Engineer: The target is the thiol:disulfide interchange protein DsbD N-terminal domain-containing protein from Sphingobacteriales: MSDVVIWGFSTNKIGDKTYEVHFTPVVQSPWHIYSQTSPEGGALPTSISFNKNPLAVIDGNPKEVGKIVSKYEDVFGVTVKYFDGKADFVQTVKVRSNVKTNISGSIEFMICNDEECLPPQTVSFNIPLQ

The starting nanobody, numbered sequentially along its chain, is: QVQLQESGGGLVQPGGSLRLSCAASGRTDGVYGMSWFRQAPGKEREFVATAYWDSPRTFYADSVQGRFTVSRDNAKNTVYLQMNSLKPEDTAVYYCAIFRSPIGSKGPAYWGQGTQVTVSS

Here is the predicted structure of the unmutated complex.
């Protein structure tokens, strides 16, 4: 597959034992990537899964930052939600102690344009919490 | 060109089960998976379920969630729809379809001819 999407990963500490983890896809025009809350039926919504880590608590679901586009898809009878260009999926993580640890897992997603979709893709991540 | 053939339909009592198959033949490049649709008499064709080639995720219409299971056998280019706890409302012609993109009116590239499912006491 071509490099239609490039994922960035970063963290920042936002409080005592509390981090924001950023998952930032950059998607080549005219392709788009789907919101985690995009309705089922066609293109896969983005799904971020975390491996268990006894030192870290995944606090809630990732927030979405970016310009969302809504489009009605006649065949499936749903309104899909996606991002063009860039998005930021932000996960709050709380660590149980002051020892250094990491967050790992995978992201499953689809990218489509008006003509075609690439097959579902999965990228792995392993992000240190500093 | 792709040809799709559904099979496994029939008459079943409420609460019963059926397993539908959709076999694909021909070239399937550029497709992400296969979907099931159904059309009851006098109604529009509606989405039922989707299975993907490269993902274990599946999606279901609300009306069948928890009762139907879609699965695939990539070696046979075949997708299955296991239908449990069938209701009279599930009576329809069931179609499988392949899409190149789910976006817009460019819709499915190929449809099967359908298989009848009738749920009646």
């Amino acid at each position: 597959m071509s490099d239609v999407v490039i994922w960035g990963f970063s963290t920042n500490k936002i409080g005592d034992k509390t981090y924001e983890v950023h998952f930032t896809p950059v998607v080549q025009s005219p392709w788009h990537i789907y919101s985690q809350t995009s309705p089922e039926g066609g293109a896969l919504p983005t799904s971020i899964s975390f491996n268990k880590n006894p030192l870290a608590v995944i606090d809630g679901n990732p927030k979405e930052v970016g310009k969302i586009v809504s489009k009605y898809e006649d065949v499936f009878g749903v309104t899909v939600k996606y991002f063009d260009g860039k998005a930021d999926f932000v996960q709050t993580v709380k660590v149980r102690s002051n020892v250094k640890t990491n967050i790992s897992g995978s992201i499953e997603f689809m990218i489509c344009n008006d003509e075609e979709c690439l097959p579902p893709q999965t990228v792995s991540f392993n992000i240190p919490l500093q | 060109q792709v040809q799709l053939q559904e099979s496994g339909g029939g008459l079943v009592q409420p609460g019963g089960s059926l397993r539908l198959s959709c076999a694909a033949s021909g070239r399937t490049d550029g497709v992400y998976g296969m979907s099931w649709f159904r059309q009851a008499p006098g109604k529009e064709r509606e989405f039922v379920a989707t299975a993907y080639w490269d993902s274990p995720r599946t999606f279901y219409a609300d009306s069948v969630q928890g009762r139907f299971t879609v699965s695939r056998d990539n070696a046979k280019n075949t997708v299955y729809l296991q239908m449990n706890s069938l209701k009279p409302e599930d009576t329809a012609v069931y179609y499988c379809a392949i899409f190149r993109s789910p976006i817009g009116s460019k819709g499915p590239a190929y449809w099967g001819q359908g298989t009848q499912v009738t749920v009646s006491s």

Analyst: Nothing here is measured; structures and outcomes alike are computed predictions.

Engineer: Up, down or flat: binding after Y32D+S35Y?

Analyst: Far down, by prediction. In CDR1, Y32 rests against target G42, M110 and C117, while S35 only grazes target G41 and F76. The variant has no reliable pose. A charge on that nonpolar patch or crowding from the new tyrosine could be responsible.

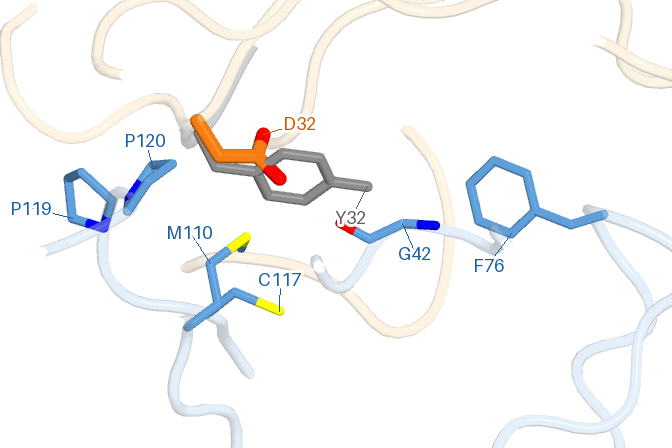
Y32D near target G42, M110 and C117, with the old side chain gray, the new one orange and target residues blue. In every panel, a dashed line is a polar contact in that particular model; the text follows the consensus of the predictions, so the two can differ.

Engineer: Is R100K an upgrade?

Analyst: More of a sidegrade, as modelled. This CDR3 residue hydrogen-bonds to target C117 backbone to backbone, which lysine does equally well. It adds contact with target E116, while binder P102 loses target F76. The starting design remains the incumbent.

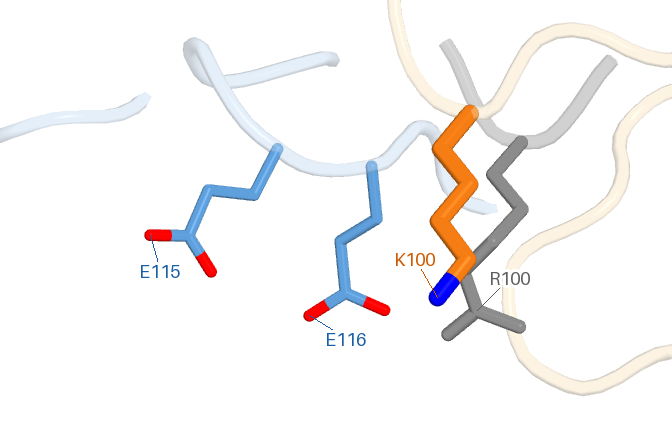
R100K beside target E115 and E116.

Engineer: What happens to binding with R57L+P102Y?

Analyst: It is predicted to deteriorate sharply. R57 in CDR2 forms a salt bridge with target E108, lies against L44 and hydrogen-bonds to the target backbone. P102 in CDR3 nestles against target G42, A43, F76 and C117. Leucine cannot supply the charge and tyrosine may not fit, but no dependable pose emerges to distinguish these explanations.

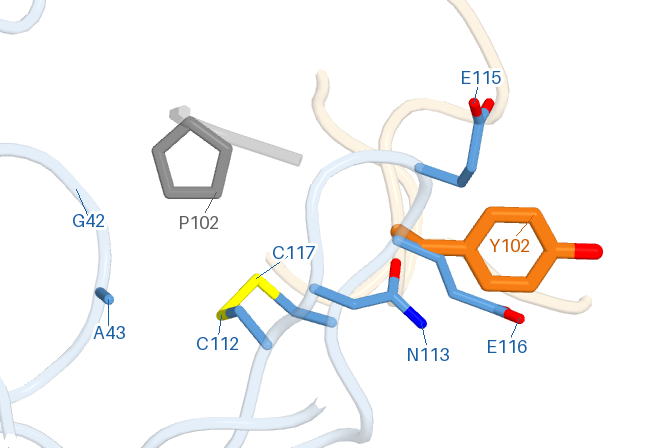
P102Y, laid onto the earlier pose, near target G42, A43 and C117.

Engineer: Is S55H+P102A worth making?

Analyst: Probably not; binding is predicted to fall. S55 in CDR2 hydrogen-bonds to target E108 and touches P120. Histidine may be too bulky there, and alanine gives up proline's ring and rigidity. The pose is too uncertain to blame either.

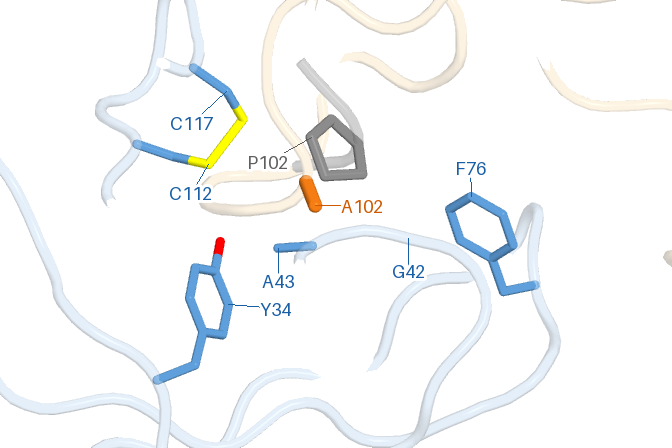
P102A near target G42, A43, F76 and C117.

Engineer: If we make I103N, do we lose affinity?

Analyst: No, a gain is predicted, and this becomes the incumbent. I103 in CDR3 lies against target H32, Y34, K71 and E73, whereas asparagine has no consistent partner. The pose shifts: binder Y32 trades target C117 for P119 and P120, and binder F99 trades target V75 for G42. Removing a greasy side chain from fairly polar surroundings may let the binder settle differently.

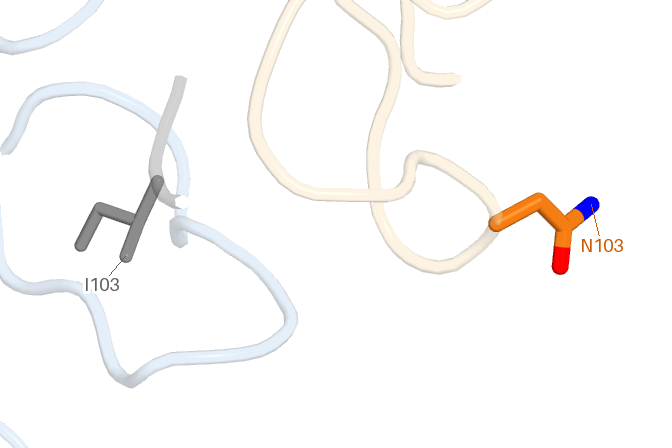
I103N, with the old binder laid onto the new pose and no target residue close enough to draw.

Engineer: Tighter or looser after W53R+F59S?

Analyst: Tighter, in the prediction, so both CDR2 replacements carry forward. Position 53 has no steady contact before or after. F59 lies on target E40, L44 and P45, while serine only brushes E40, G41 and L44. The contacts don't explain the gain, and neither replacement can claim it alone.

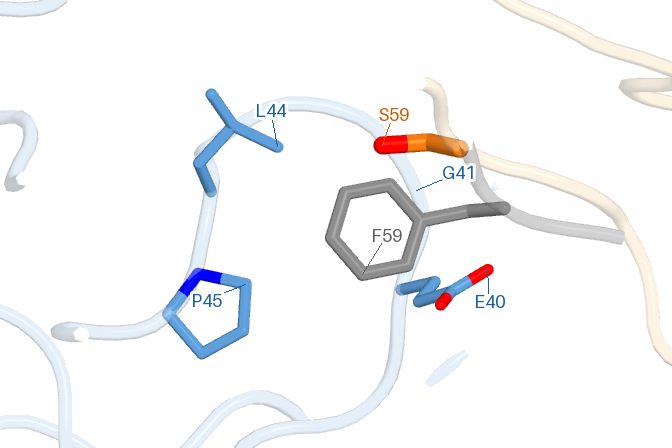
F59S near target E40, G41, L44 and P45.

Engineer: Does D54S+S101G send binding up, down or nowhere?

Analyst: The prediction is flat, and the incumbent stays. Position 54 in CDR2 skims target E108 before and after, as 101 in CDR3 does target E116 and C117. Binder S59 gains a hydrogen bond to the target G41 backbone, and R100 a salt bridge with target E116, without evident benefit.

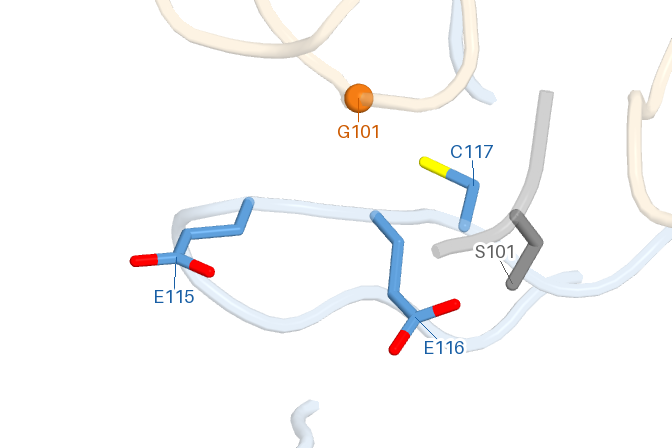
S101G near target E115, E116 and C117, with the old binder laid onto the new pose.

Engineer: Would R57H+P108A be an upgrade?

Analyst: No, a large predicted downgrade. Histidine keeps contact with target L44 but loses the E108 salt bridge and the bonds to the target backbone. In CDR3, binder position 108 loses a faint touch on target V75. The pose shifts, and framework F47 leaves target F76. Losing arginine's reach and charge is the likelier cause, though it isn't isolated.

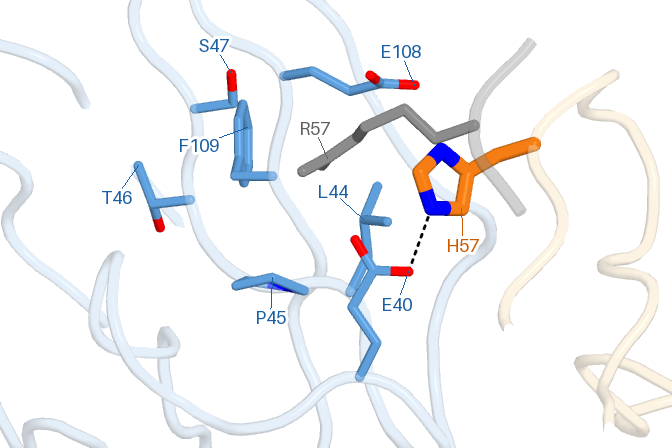
R57H near target L44, P45 and E108.

Engineer: What becomes of binding when the binder carries Y32L+R57S?

Analyst: It is expected to deteriorate badly. Leucine preserves the contacts Y32 has with target M110 and P119. Serine hydrogen-bonds to target E108 but gives up the salt bridge and L44. Binder S55 also loses its bond to E108, and framework F37 and F47 lose target V75 and F76, respectively. A neutral hydrogen bond seems a poor substitute for arginine, although leucine may contribute.

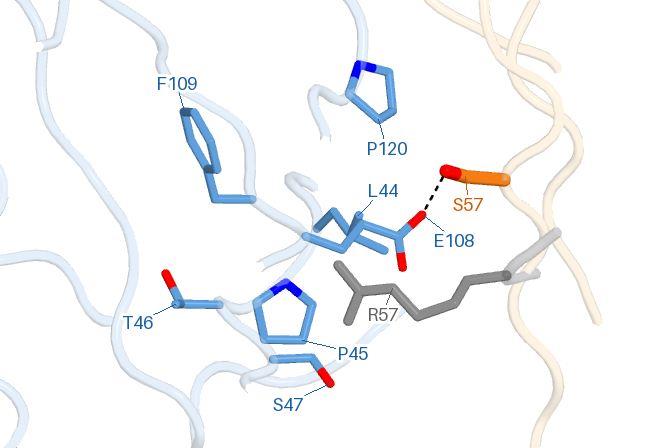
R57S near target L44, E108 and P120.

Engineer: I'm thinking about F99L. Worth it?

Analyst: Not for binding; no change is expected, and the incumbent stands. Both side chains at this CDR3 position rest on target F76, suggesting that the contact needs hydrophobic bulk but not an aromatic ring.

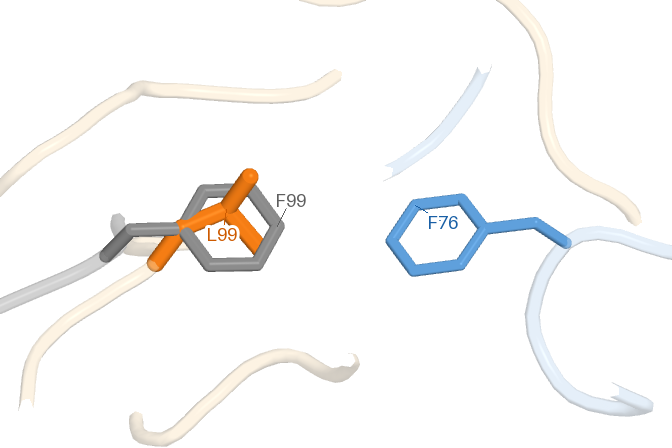
F99L beside target F76.

Engineer: Does S59F+K106G cost us affinity?

Analyst: Yes, predicted affinity falls steeply. Phenylalanine regains its contacts with target E40, L44 and P45. In the incumbent, K106 in CDR3 forms a salt bridge with target E73, touches C112 and bonds to the backbones of N113 and E115, albeit near the like charge of K71. Glycine keeps none of this. That loss could explain the fall, but this variant also reverses part of an earlier gaining pair.

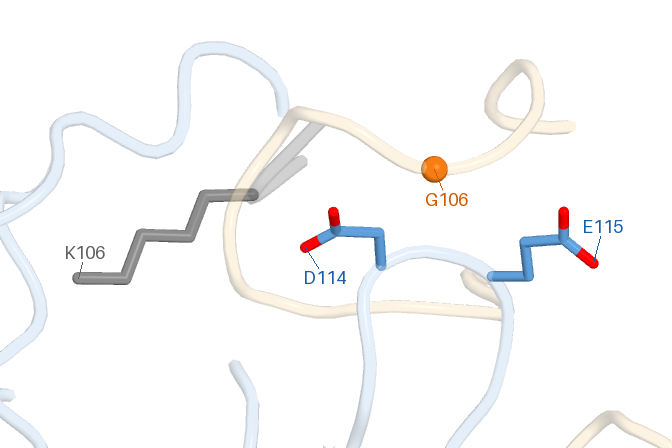
K106G near target D114 and E115, with the old binder laid onto the new pose.

Engineer: Is binding tighter or looser with Y52F+S55N?

Analyst: Much looser, as modelled. Y52 in CDR2 hydrogen-bonds to the target G42 backbone and lies against L44, M110 and P120. Phenylalanine, lacking the hydroxyl, sits on target G42 and F76 in a shifted pose. Position 55 leaves target E108 and P120 for G41 and G42. The original hydrogen bonds may together hold CDR2 in register.

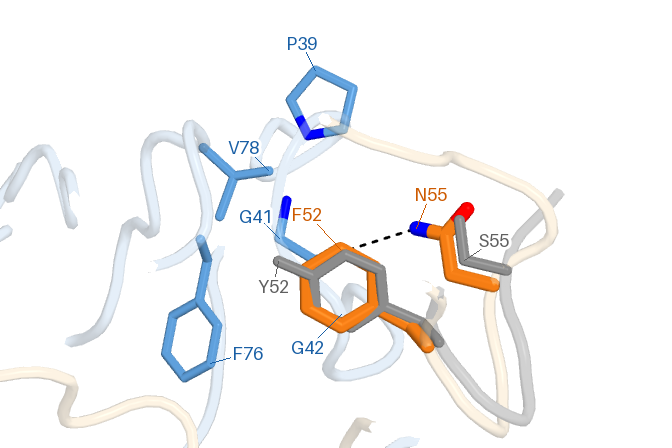
Y52F+S55N near target G41, G42 and F76, with the old binder laid onto the new pose.

Engineer: Up, down or flat for Y52T+S105D?

Analyst: Far down in the prediction, with no trustworthy pose. Threonine has a hydroxyl but is probably too short to do tyrosine's job. S105 in CDR3 bonds backbone to backbone with target E115, so aspartate would bring negative charge to an acidic loop. Either could hurt.

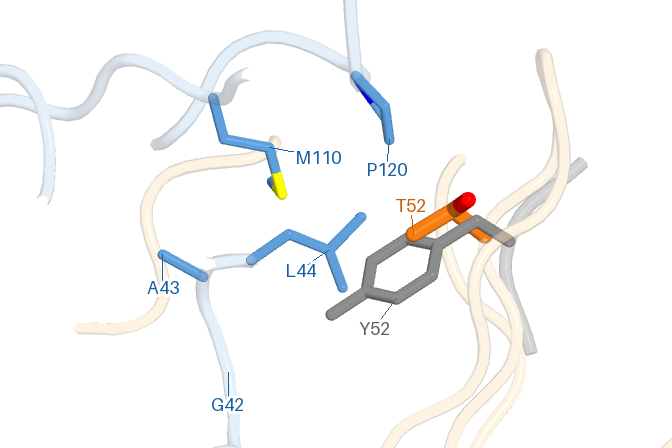
Y52T, laid onto the earlier pose, near target G42, L44, M110 and P120.

Engineer: Does G30S+S101G count as an upgrade?

Analyst: Yes, a predicted upgrade, and the new incumbent. Position 30 in CDR1 has no steady contact either way. S101 only skims target E116 through P119, whereas glycine makes a backbone-to-backbone hydrogen bond with E115, and binder P102 gains target N113. Glycine's flexibility may help, but S101G gave no gain alongside D54S, so the credit stays with the pair.

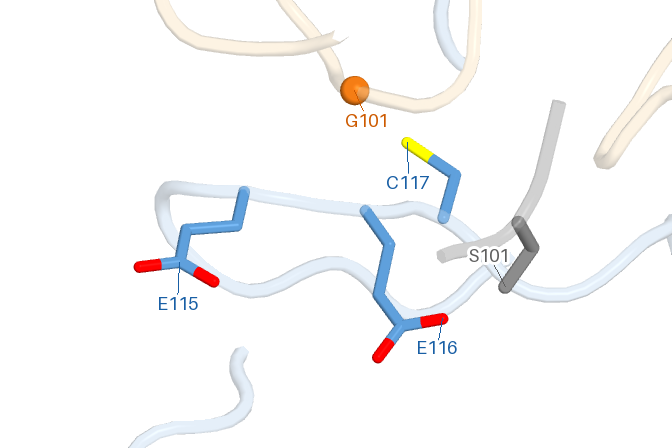
S101G near target E115, E116 and C117, with the old binder laid onto the new pose.

Engineer: What does D54S+P56G do to binding?

Analyst: It is predicted to deteriorate severely, leaving no reliable pose. Both CDR2 residues only graze target E108, with D54 also near P119 and P120, so contacts explain little. D54S was tolerated in another pair, which hints that proline's stiffness helps position binder S55 and R57.

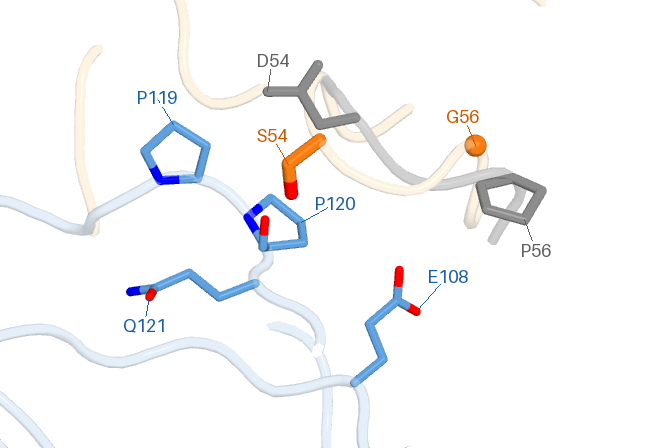
D54S+P56G, laid onto the earlier pose, near target E108, P119 and P120.

Engineer: Is T50S+S59A worth a try?

Analyst: Probably not; a large fall is predicted. T50 in CDR2 hydrogen-bonds to the target G41 backbone, and S59 sits against target E40 and G41. The variant removes a methyl from one and a hydroxyl from the other. No credible pose results, so a close fit around G41 is only an inferred need.

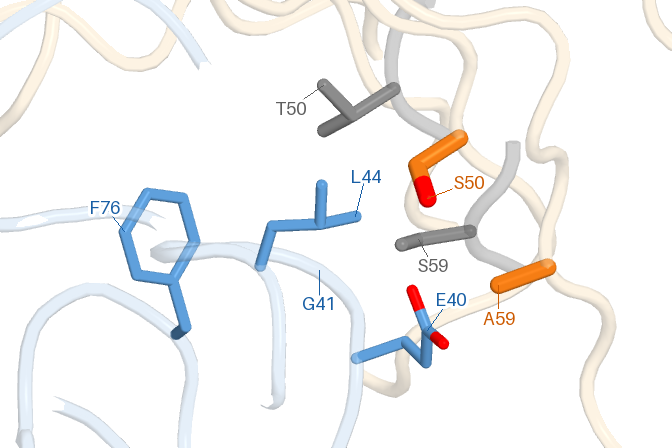
T50S+S59A near target E40, G41, L44 and F76.

Engineer: Do we lose affinity with R100H+P102H?

Analyst: Yes, a great deal, by prediction. Position 100 loses its salt bridge with target E116 and its backbone bond with C117. P102 fits against target C112, N113, D114 and C117, but histidine merely brushes E115 and E116. The pose shifts, pulling binder Y52 off target M110 and P120. Since lysine was tolerated at 100, disturbed loop shape or lost positive charge could each matter.

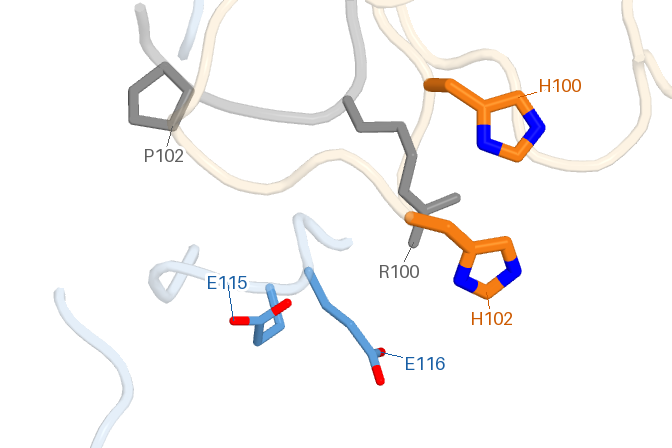
R100H+P102H near target E115 and E116, with the old binder laid onto the new pose.

Engineer: Tighter or looser with V31Y+F99L?

Analyst: Tighter, as computed, and it becomes the incumbent. Position 31 in CDR1 grazes target P119 before and after, while 99 keeps target F76 but loses V75. Elsewhere, binder Y32 gains target P119, and target E40 gains a salt bridge from R57 and a hydrogen bond from S59. F99L alone was neutral on an earlier incumbent, so V31Y or the combination may act indirectly.

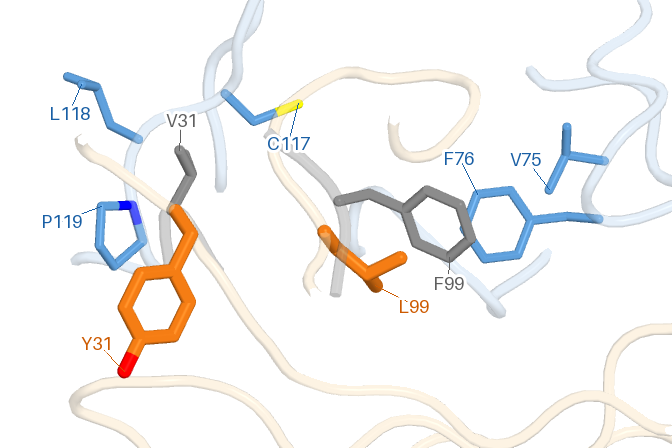
V31Y+F99L near target V75, F76 and P119.

Engineer: Which design is best overall?

Analyst: This incumbent, carrying G30S+V31Y+W53R+F59S+F99L+S101G+I103N. It has a confidently modelled interface and is predicted to bind far better than the start: QVQLQESGGGLVQPGGSLRLSCAASGRTDSYYGMSWFRQAPGKEREFVATAYRDSPRTSYADSVQGRFTVSRDNAKNTVYLQMNSLKPEDTAVYYCAILRGPNGSKGPAYWGQGTQVTVSS

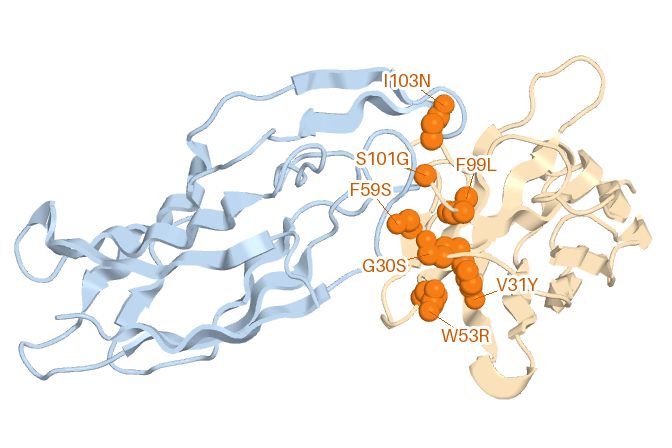
The whole final complex, with the target pale blue, the binder pale orange and side chains that differ from the start as orange spheres.

Engineer: What does this target want from a binder?

Analyst: The predictions favor a CDR2 that grips the target's E40 to L44 loop and E108. That means a long, positive R57 bridging both glutamates, Y52 supplying a ring and a hydroxyl, and small hydroxyl-bearing side chains at binder 50, 55 and 59. They also favor nonpolar cover, with binder Y32 over target M110 and P119, and F37, F47 and leucine or phenylalanine at 99 around target F76.

In CDR3, they favor arginine or lysine at 100, with its backbone bonded to target C117, and a compact P102. Polar N103 is preferred to isoleucine and ends up hydrogen-bonding to target D74 and the V75 backbone.

They argue against shortening R57, replacing Y52 or the prolines at 56 and 102, stripping K106, or adding negative charge at binder 32 or 105. Those warnings all come from paired replacements, so each is less certain for any single position.